The target is tRNA 5-methylaminomethyl-2-thiouridine synthase from Bradyrhizobium.

Target sequence: MHIYQFHIAGLRPFHDREGMELPDAETAWAEALRLVRDIEGSLQPGESWSLDVVEDGTTIFRISLATEDLRIRRGSGPATTMTRSKTL

Starting antibody Fv, numbered sequentially along each chain: VH: QVQLVQSGAEVKKPGASVKVSCKASGYDDLMLAIHWVRQAPGQGLEWMGYIMVILNRPSYHQNFKDRVTMTRDTSISTAYMELSRLRSDDTAVYYCARQLLGIDDQSGMDIWGQGTTVTVSS VL: DIVMSQSPSSLSASVGDRVTITCKSSQSIYDSYDGEDLLAWYQQKPGKSPKLLIYWASNLASGVPDRFSGSGSGTDFTLTISSLQPEDFATYYCQQELSGYTFGQGTKLEIK

Folding the sequences together gives this model.
């Protein structure tokens, strides 16, 4: 059994002060994947974040997610009108 | 206009269980804890525990550990506290309260529910 | 458990007075990761839910008047009301957030 902490960095950072007791790193990885699925549901285009899995004070895994909102105009001159997405 | 709205008053007999709900409106952030705090008539505030919403991880005060269960349903923005094997000294007002957990967030229990009165009598 | 002791248990004061309430923890509540003393102050009026006044010992919560202030570090903390108003008559609680979220026993502030 070890103490695993799940820290989130990015736009809405979170420090897992208490951590949780899990039997092994494989279980901690499964928990990390569950957490990614929960956070992913609230992700907006252009946002990025990462999740650090810390075992007894040592970072052992990192999951990083980066998104880009390509609706924003690139390299265009002034006065180019950008068409907005119809989604949500 | 963030609000926590709790379920209504309960009257229970000793030995029963009670489950209080706490529904959040006006925000959908998952980086928070929902705390449960009770106050017996004429007494101070007693912290019972919390649930970290994003991690689905409860933490209980030792005095309630064997009798309390804290859960949440993120699809309806609702947290629950269930207290079993009720006795007369569990008569109190039960509050839920939000604590934002993000590193850049204001700390403290900044939003409280209106309270739920639980009366345990024979 | 970290025990939080408030002093005084009750006091009477007049509108316009400067009021000081103290809170002492049984051990340091300084958190080296955040670099903060994890102490909060709450106000509660009869029949109402508590209201956050101060977080991390000295930070004023949103919407709280600036006549309220918090100070202290380590184990000794103070809530000050610089000029008491009629709406400030209430019970005040300190709370530590380092381990177990323990409340002080409360300080009742009454009009004299």
């Amino acid at each position: 059994m070890h103490i695993y902490q799940f820290h989130i960095a990015g736009l809405r950072p979170f420090h897992d002060r208490e951590g949780m007791e899990l039997p092994d790193a494989e279980t901690a990885w499964a928990e990390a994947l569950r957490l990614v699925r929960d956070i992913e549901g609230s992700l907006q285009p252009g946002e990025s974040w990462s999740l650090d899995v810390v075992e007894d004070g040592t970072t052992i895994f990192r999951i990083s997610l980066a998104t880009e909102d390509l609706r924003i105009r690139r390299g265009s001159g002034p006065a180019t009108t950008m068409t907005r997405s119809k989604t949500l | 206009q963030v609000q926590l709205v709790q379920s209504g008053a309960e009257v229970k007999k000793p030995g029963a269980s009670v489950k209080v709900s706490c529904k959040a409106s006006g925000y959908d952030d998952l980086m928070l804890a929902i705390h449960w705090v009770r106050q017996a008539p004429g007494q101070g505030l007693e912290w019972m525990g919390y649930i970290m919403v994003i991690l689905n991880r409860p933490s209980y005060h030792q005095n309630f550990k064997d009798r309390v269960t804290m859960t949440r349903d993120t699809s309806i923005s609702t947290a629950y506290m269930e207290l079993s094997r009720l006795r007369s000294d569990d008569t109190a007002v039960y509050y839920c309260a939000r604590q934002l957990l993000g590193i850049d967030d204001q700390s403290g229990m900044d939003i409280w529910g209106q309270g739920t009165t639980v009366t345990v009598s024979s | 458990d970290i025990v939080m002791s408030q002093s005084p248990s009750s006091l009477s004061a007049s509108v316009g007075d400067r009021v000081t309430i103290t809170c002492k923890s049984s051990q340091s509540i300084y958190d080296s990761y955040d670099g903060e003393d994890l102490l909060a102050w709450y106000q509660q009026k009869p029949g109402k839910s508590p209201k956050l006044l101060i977080y991390w010992a000295s930070n004023l919560a949103s919407g709280v008047p600036d006549r309220f202030s918090g100070s202290g570090s380590g184990t000794d903390f103070t809530l000050t009301i610089s000029s008491l108003q009629p709406e400030d008559f209430a019970t005040y609680y300190c709370q530590q957030e380092l381990s177990g979220y323990t409340f002080g026993q409360g300080t009742k502030l009454e009009i004299k």

All structures and binding effects described here are computed predictions that only experiments could confirm.

## Mutant 1

Heavy-chain Arg57Asn with light-chain Asp34Gly is expected to reduce affinity. In the parent, both residues form salt bridges: the arginine with target Asp16, the aspartate with target Arg17. Neutral replacements cannot preserve those charge pairs, a plausible cause, although the mutant cannot be placed reliably on the target.

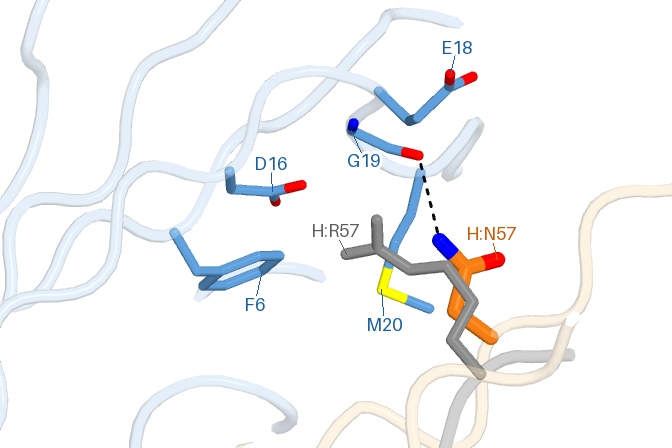
Heavy-chain Arg57Asn near target Asp16, Gly19 and Met20, with the old side chain gray, the new one orange and target residues blue. In every panel, a dashed line is a polar contact in that particular model; some don't hold up in repeat predictions, and the text doesn't count them.

## Mutant 2

Heavy-chain Ile54Asp/Leu101Phe is expected to enhance affinity greatly, and this mutant becomes the parent. Position 54 leaves target Ile39 and only grazes target Arg12 and Asp38, while position 101 still meets target Phe14, now with an aromatic ring. The binder shifts, bringing heavy-chain Leu55 against target Ile8 and Ile39 but breaking polar links, including heavy-chain Asp29's salt bridge to target Arg12. Better hydrophobic packing may outweigh those losses, though neither mutation can be credited alone.

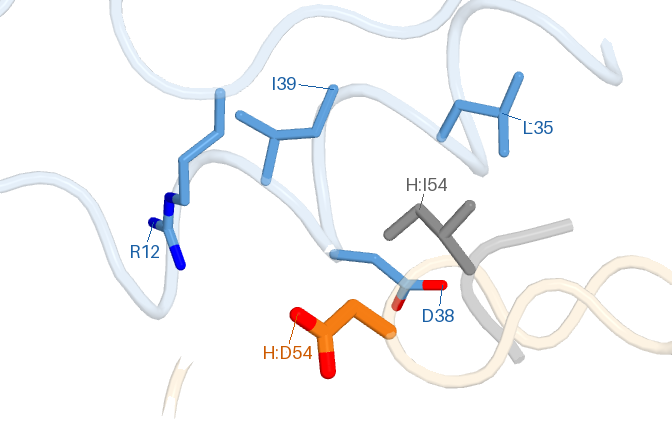
Heavy-chain Ile54Asp beside target Arg12, Asp38 and Ile39.

## Mutant 3

With light-chain Asp31Glu/Gly100Asn, affinity is expected to fall sharply. The parent's Asp31 pairs with target Arg17, and its Gly100 backbone hydrogen-bonds to target Glu18. A longer acid or a less flexible backbone could disturb this arrangement, but no dependable pose emerges to confirm either idea.

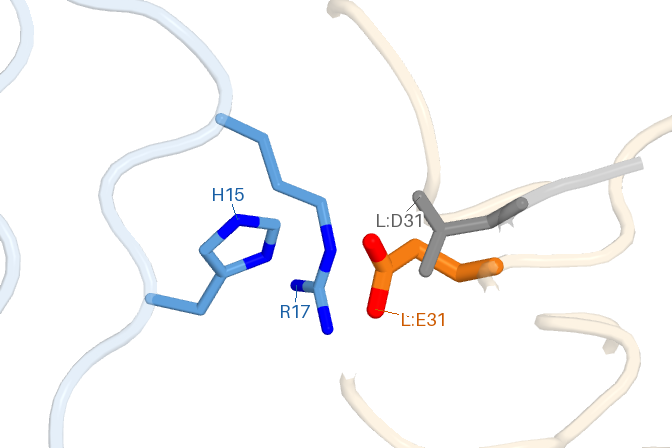
Light-chain Asp31Glu with target His15 and Arg17.

## Mutant 4

Heavy-chain Leu55Ile/Ile103Pro is expected to leave affinity about unchanged, so the parent stays. Isoleucine at 55 retains target Phe14 and Leu35 but loses Ile8 and Ile39. Proline at 103 settles against target Pro13, where its predecessor had no stable contact. The gain and loss may cancel.

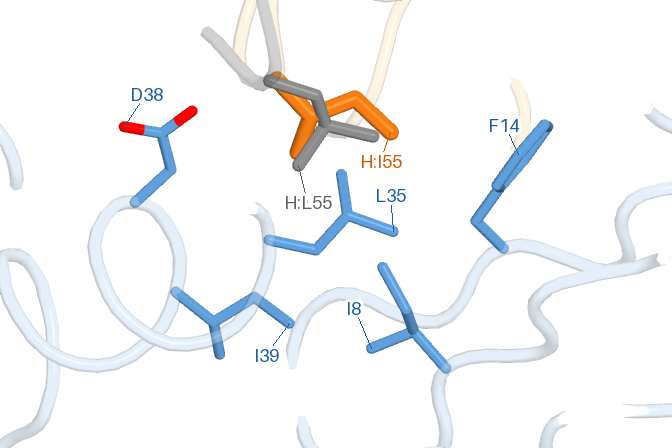
Heavy-chain Leu55Ile among target Ile8, Phe14, Leu35 and Ile39.

## Mutant 5

Combining heavy-chain Met52Leu with light-chain Leu38Asp is expected to reduce affinity strongly. In the parent, the methionine rests on target Phe14 and the leucine lies along target Arg17. A branched side chain may fit the ring poorly, and aspartate sacrifices nonpolar surface, but the mutant's placement is too uncertain to tell.

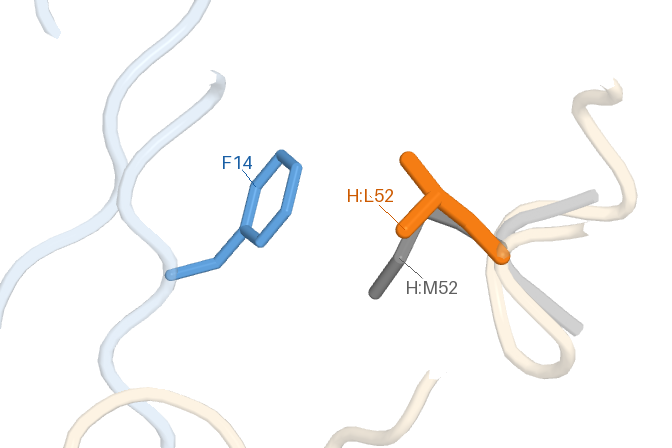
Heavy-chain Met52Leu next to target Phe14.

## Mutant 6

For heavy-chain Arg57Trp with light-chain Leu38Asp, a large reduction in affinity is expected. Tryptophan trades the salt bridge to target Asp16 for broad contact, including target Phe6, Phe14 and Leu35, and a hydrogen bond to target Glu31. The new aspartate pairs with target Arg17. Meanwhile, heavy-chain Leu55 and Ser59 lose hydrogen bonds to target Arg34 and Gly19. The added contacts apparently cannot replace the original polar network.

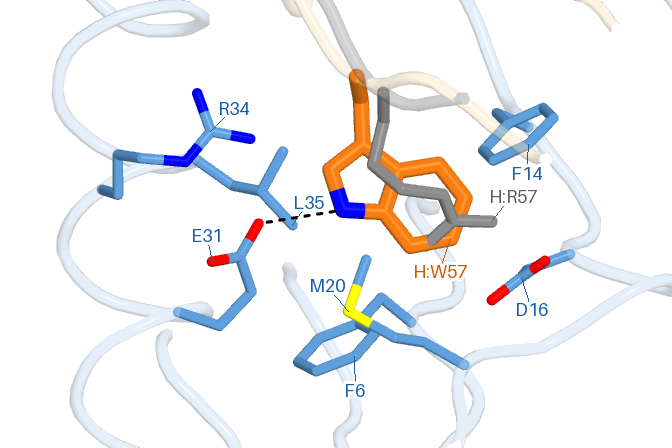
Heavy-chain Arg57Trp among target Phe6, Phe14, Asp16, Met20 and Glu31.

## Mutant 7

Heavy-chain Asp29Gly/Arg57Ser is expected to reduce affinity. Position 29 only brushes target Arg12 either way, whereas serine at 57 loses the salt bridge to target Asp16 and most contact with target Met20. That seems the likelier cost, even though a shift brings heavy-chain Ile103 onto target Pro13.

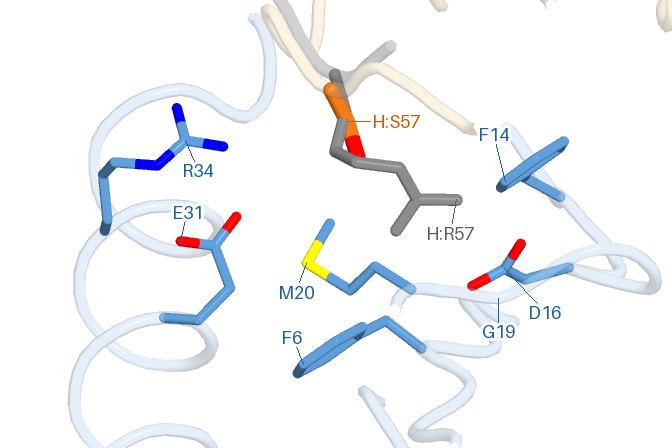
Heavy-chain Arg57Ser near target Asp16, Met20 and Arg34.

## Mutant 8

Heavy-chain Leu30Lys/Leu55Ile is expected to enhance affinity and is carried forward as the new parent. The lysine merely skims target Arg12. The isoleucine loses a backbone hydrogen bond to target Arg34 but this time keeps the whole patch of target Ile8, Phe14, Leu35 and Ile39. The binder also moves so that heavy-chain Ala24 and Val53 meet Leu88 at the target's C-terminus. Since Leu55Ile brought no net gain in its earlier pairing, the benefit may depend on the lysine or the new pose.

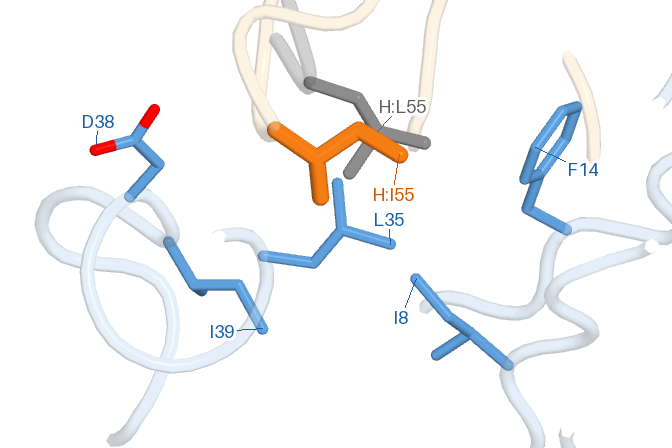
Heavy-chain Leu55Ile with target Ile8, Phe14, Leu35 and Ile39.

## Mutant 9

Introducing heavy-chain Gly26Leu/Ser59Asn is expected to reduce affinity greatly. Position 26 still has no lasting contact, and position 59 still lies against target Glu18, so local contacts explain little. The pose changes, however: new contacts form with target Asp38, while heavy-chain Ala24, Met31 and Tyr50 leave target Leu88, Arg12 and Glu18, respectively.

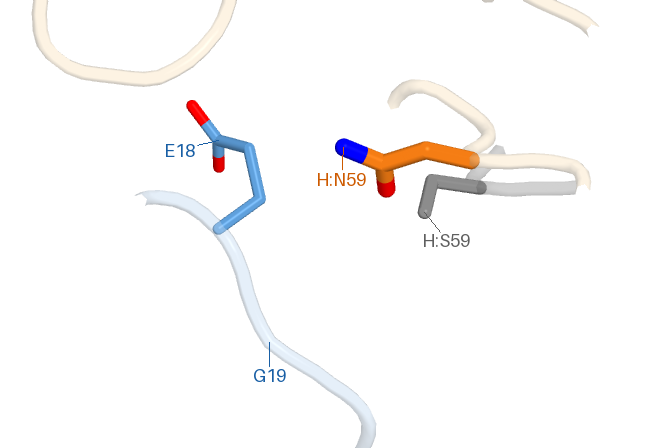
Heavy-chain Ser59Asn beside target Glu18 and Gly19.

## Mutant 10

Heavy-chain Asp29Glu with light-chain Leu98Glu brings a steep drop in expected affinity. In this parent, the aspartate makes a salt bridge to target Arg84 and a backbone hydrogen bond to target Arg12. Glutamate keeps neither, suggesting that length matters as well as charge. The light-chain mutation adds an acid near target Glu18, possibly repelling it, and light-chain Tyr101 loses contact with that residue.

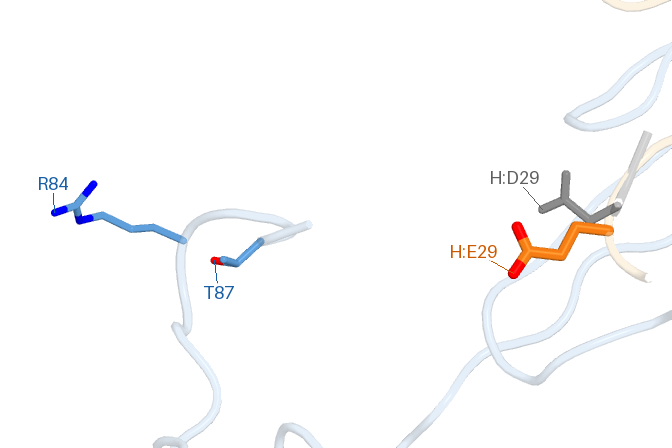
Heavy-chain Asp29Glu near target Arg84 and Thr87.

## Mutant 11

Heavy-chain Ile34Val/Arg57Asn is expected to reduce affinity severely. The smaller valine no longer reaches target Leu88, and asparagine gives up the charge pair with target Asp16. As the binder shifts, heavy-chain Ala24 and Val53 also release target Leu88, so separate anchors appear to weaken together.

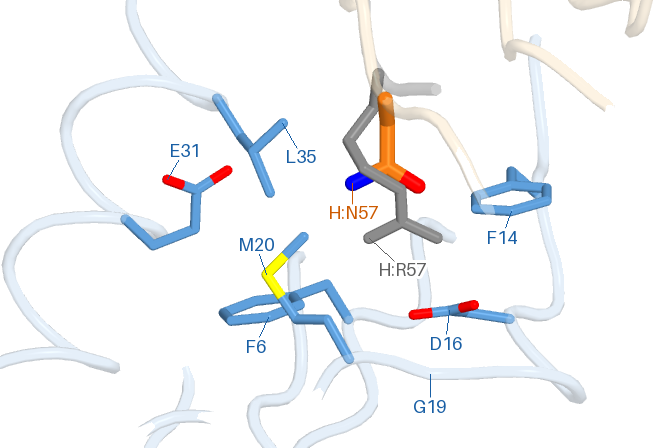
Heavy-chain Arg57Asn with target Phe14, Asp16, Met20 and Leu35.

## Mutant 12

With heavy-chain Asp29Trp/Ile55Ala, much lower affinity is expected. Tryptophan loses the links to target Arg12 and Arg84, and alanine seems too small to cover the hydrophobic patch around target Phe14. The shifted pose gains a salt bridge between heavy-chain Asp28 and target Arg12 but sheds contacts with target Leu88.

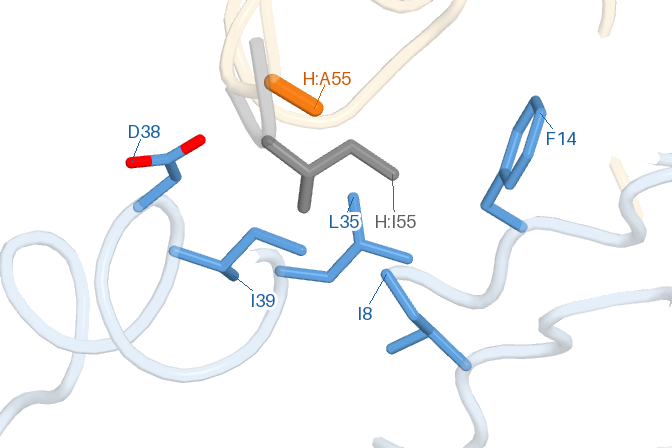
Heavy-chain Ile55Ala among target Ile8, Phe14, Leu35 and Ile39.

## Mutant 13

Light-chain Asp34Thr/Gly100Tyr is expected to reduce affinity. Tyrosine preserves the backbone hydrogen bond to target Glu18 and adds packing there, so that bond does not require glycine. Threonine, however, forfeits the salt bridge to target Arg17, and heavy-chain Ala24 and Val53 leave target Leu88. These losses probably outweigh the hydrogen bonds gained elsewhere.

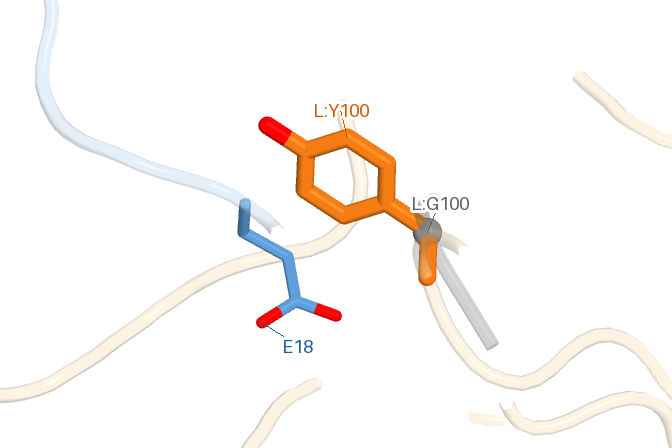
Light-chain Gly100Tyr next to target Glu18.

## Mutant 14

For heavy-chain Tyr27Arg/Val53Ile, the expectation is reduced affinity. The parent's tyrosine rests against target Thr87 and its valine against target Leu88. Neither replacement holds a steady contact, which suggests a looser grip on the target's tail. Heavy-chain Asn56 also loses its backbone hydrogen bond to target Arg34.

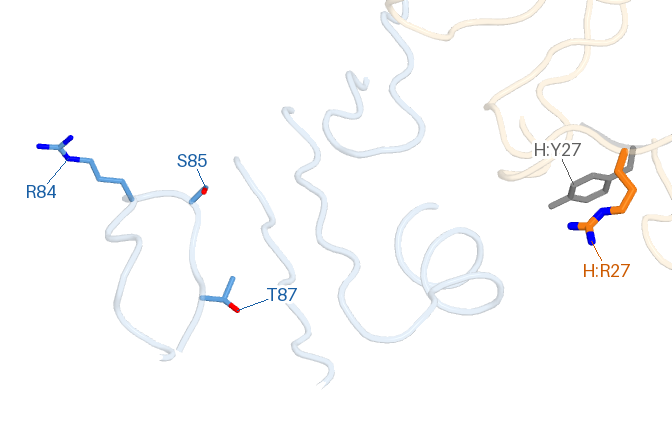
Heavy-chain Tyr27Arg near target Arg84, Ser85 and Thr87.

## Mutant 15

Heavy-chain Asp54Trp/Arg57Val is expected to reduce affinity greatly. In this parent, the aspartate forms a salt bridge with target Arg12, as the arginine does with target Asp16. The hydrophobic replacements remove both and offer little packing in return, a likely cause. The binder also shifts and loses some contact with target Leu88.

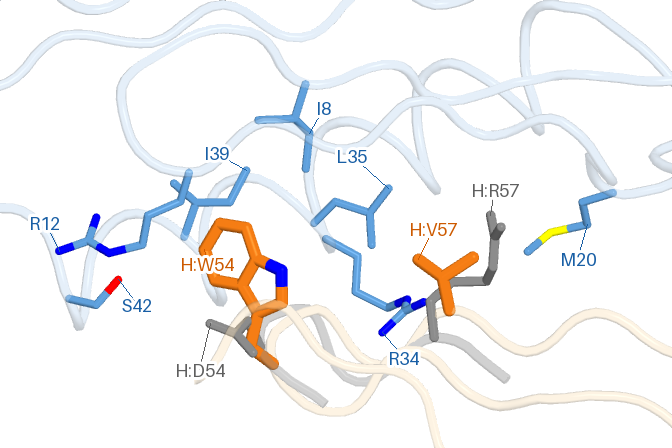
Heavy-chain Asp54Trp/Arg57Val with target Ile8, Arg12, Met20, Leu35 and Ser42.

## The resulting design

The best design is mutant 8, which carries heavy-chain Leu30Lys/Ile54Asp/Leu55Ile/Leu101Phe. These mutations are expected to enhance affinity greatly over the start, and the interface is modelled with moderate confidence.

Final sequence: VH: QVQLVQSGAEVKKPGASVKVSCKASGYDDKMLAIHWVRQAPGQGLEWMGYIMVDINRPSYHQNFKDRVTMTRDTSISTAYMELSRLRSDDTAVYYCARQLFGIDDQSGMDIWGQGTTVTVSS VL: DIVMSQSPSSLSASVGDRVTITCKSSQSIYDSYDGEDLLAWYQQKPGKSPKLLIYWASNLASGVPDRFSGSGSGTDFTLTISSLQPEDFATYYCQQELSGYTFGQGTKLEIK

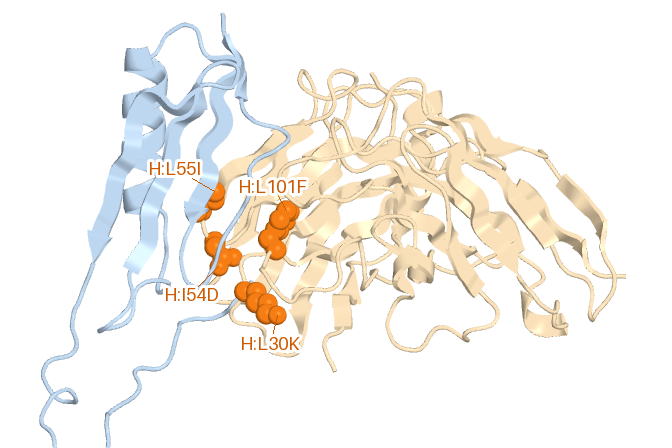
The final complex, with the target pale blue, the binder pale orange and side chains that differ from the start as orange spheres.

## What the target favors

Because mutations came in pairs, preferences at single positions are inferences. The predictions favor a hydrophobic center on target Phe14, supplied by heavy-chain Met31, Met52, Phe101 and a large aliphatic residue at 55 that also reaches target Ile8, Leu35 and Ile39.

Around that center, they favor matched charges: heavy-chain Arg57 for target Asp16, heavy-chain Asp54 for target Arg12, heavy-chain Asp29 for target Arg84, and light-chain Asp31 and Asp34 for target Arg17. They also favor holding target Thr87 with heavy-chain Tyr27, and target Leu88 with nonpolar heavy-chain Ala24, Ile34 and Val53.

The predictions argue against lengthening or neutralizing those aspartates, shrinking heavy-chain position 55, or disturbing the contacts with the target's tail. Most consistently, they disfavor replacing heavy-chain Arg57: every mutant that does so has lower expected affinity, even when it adds contacts.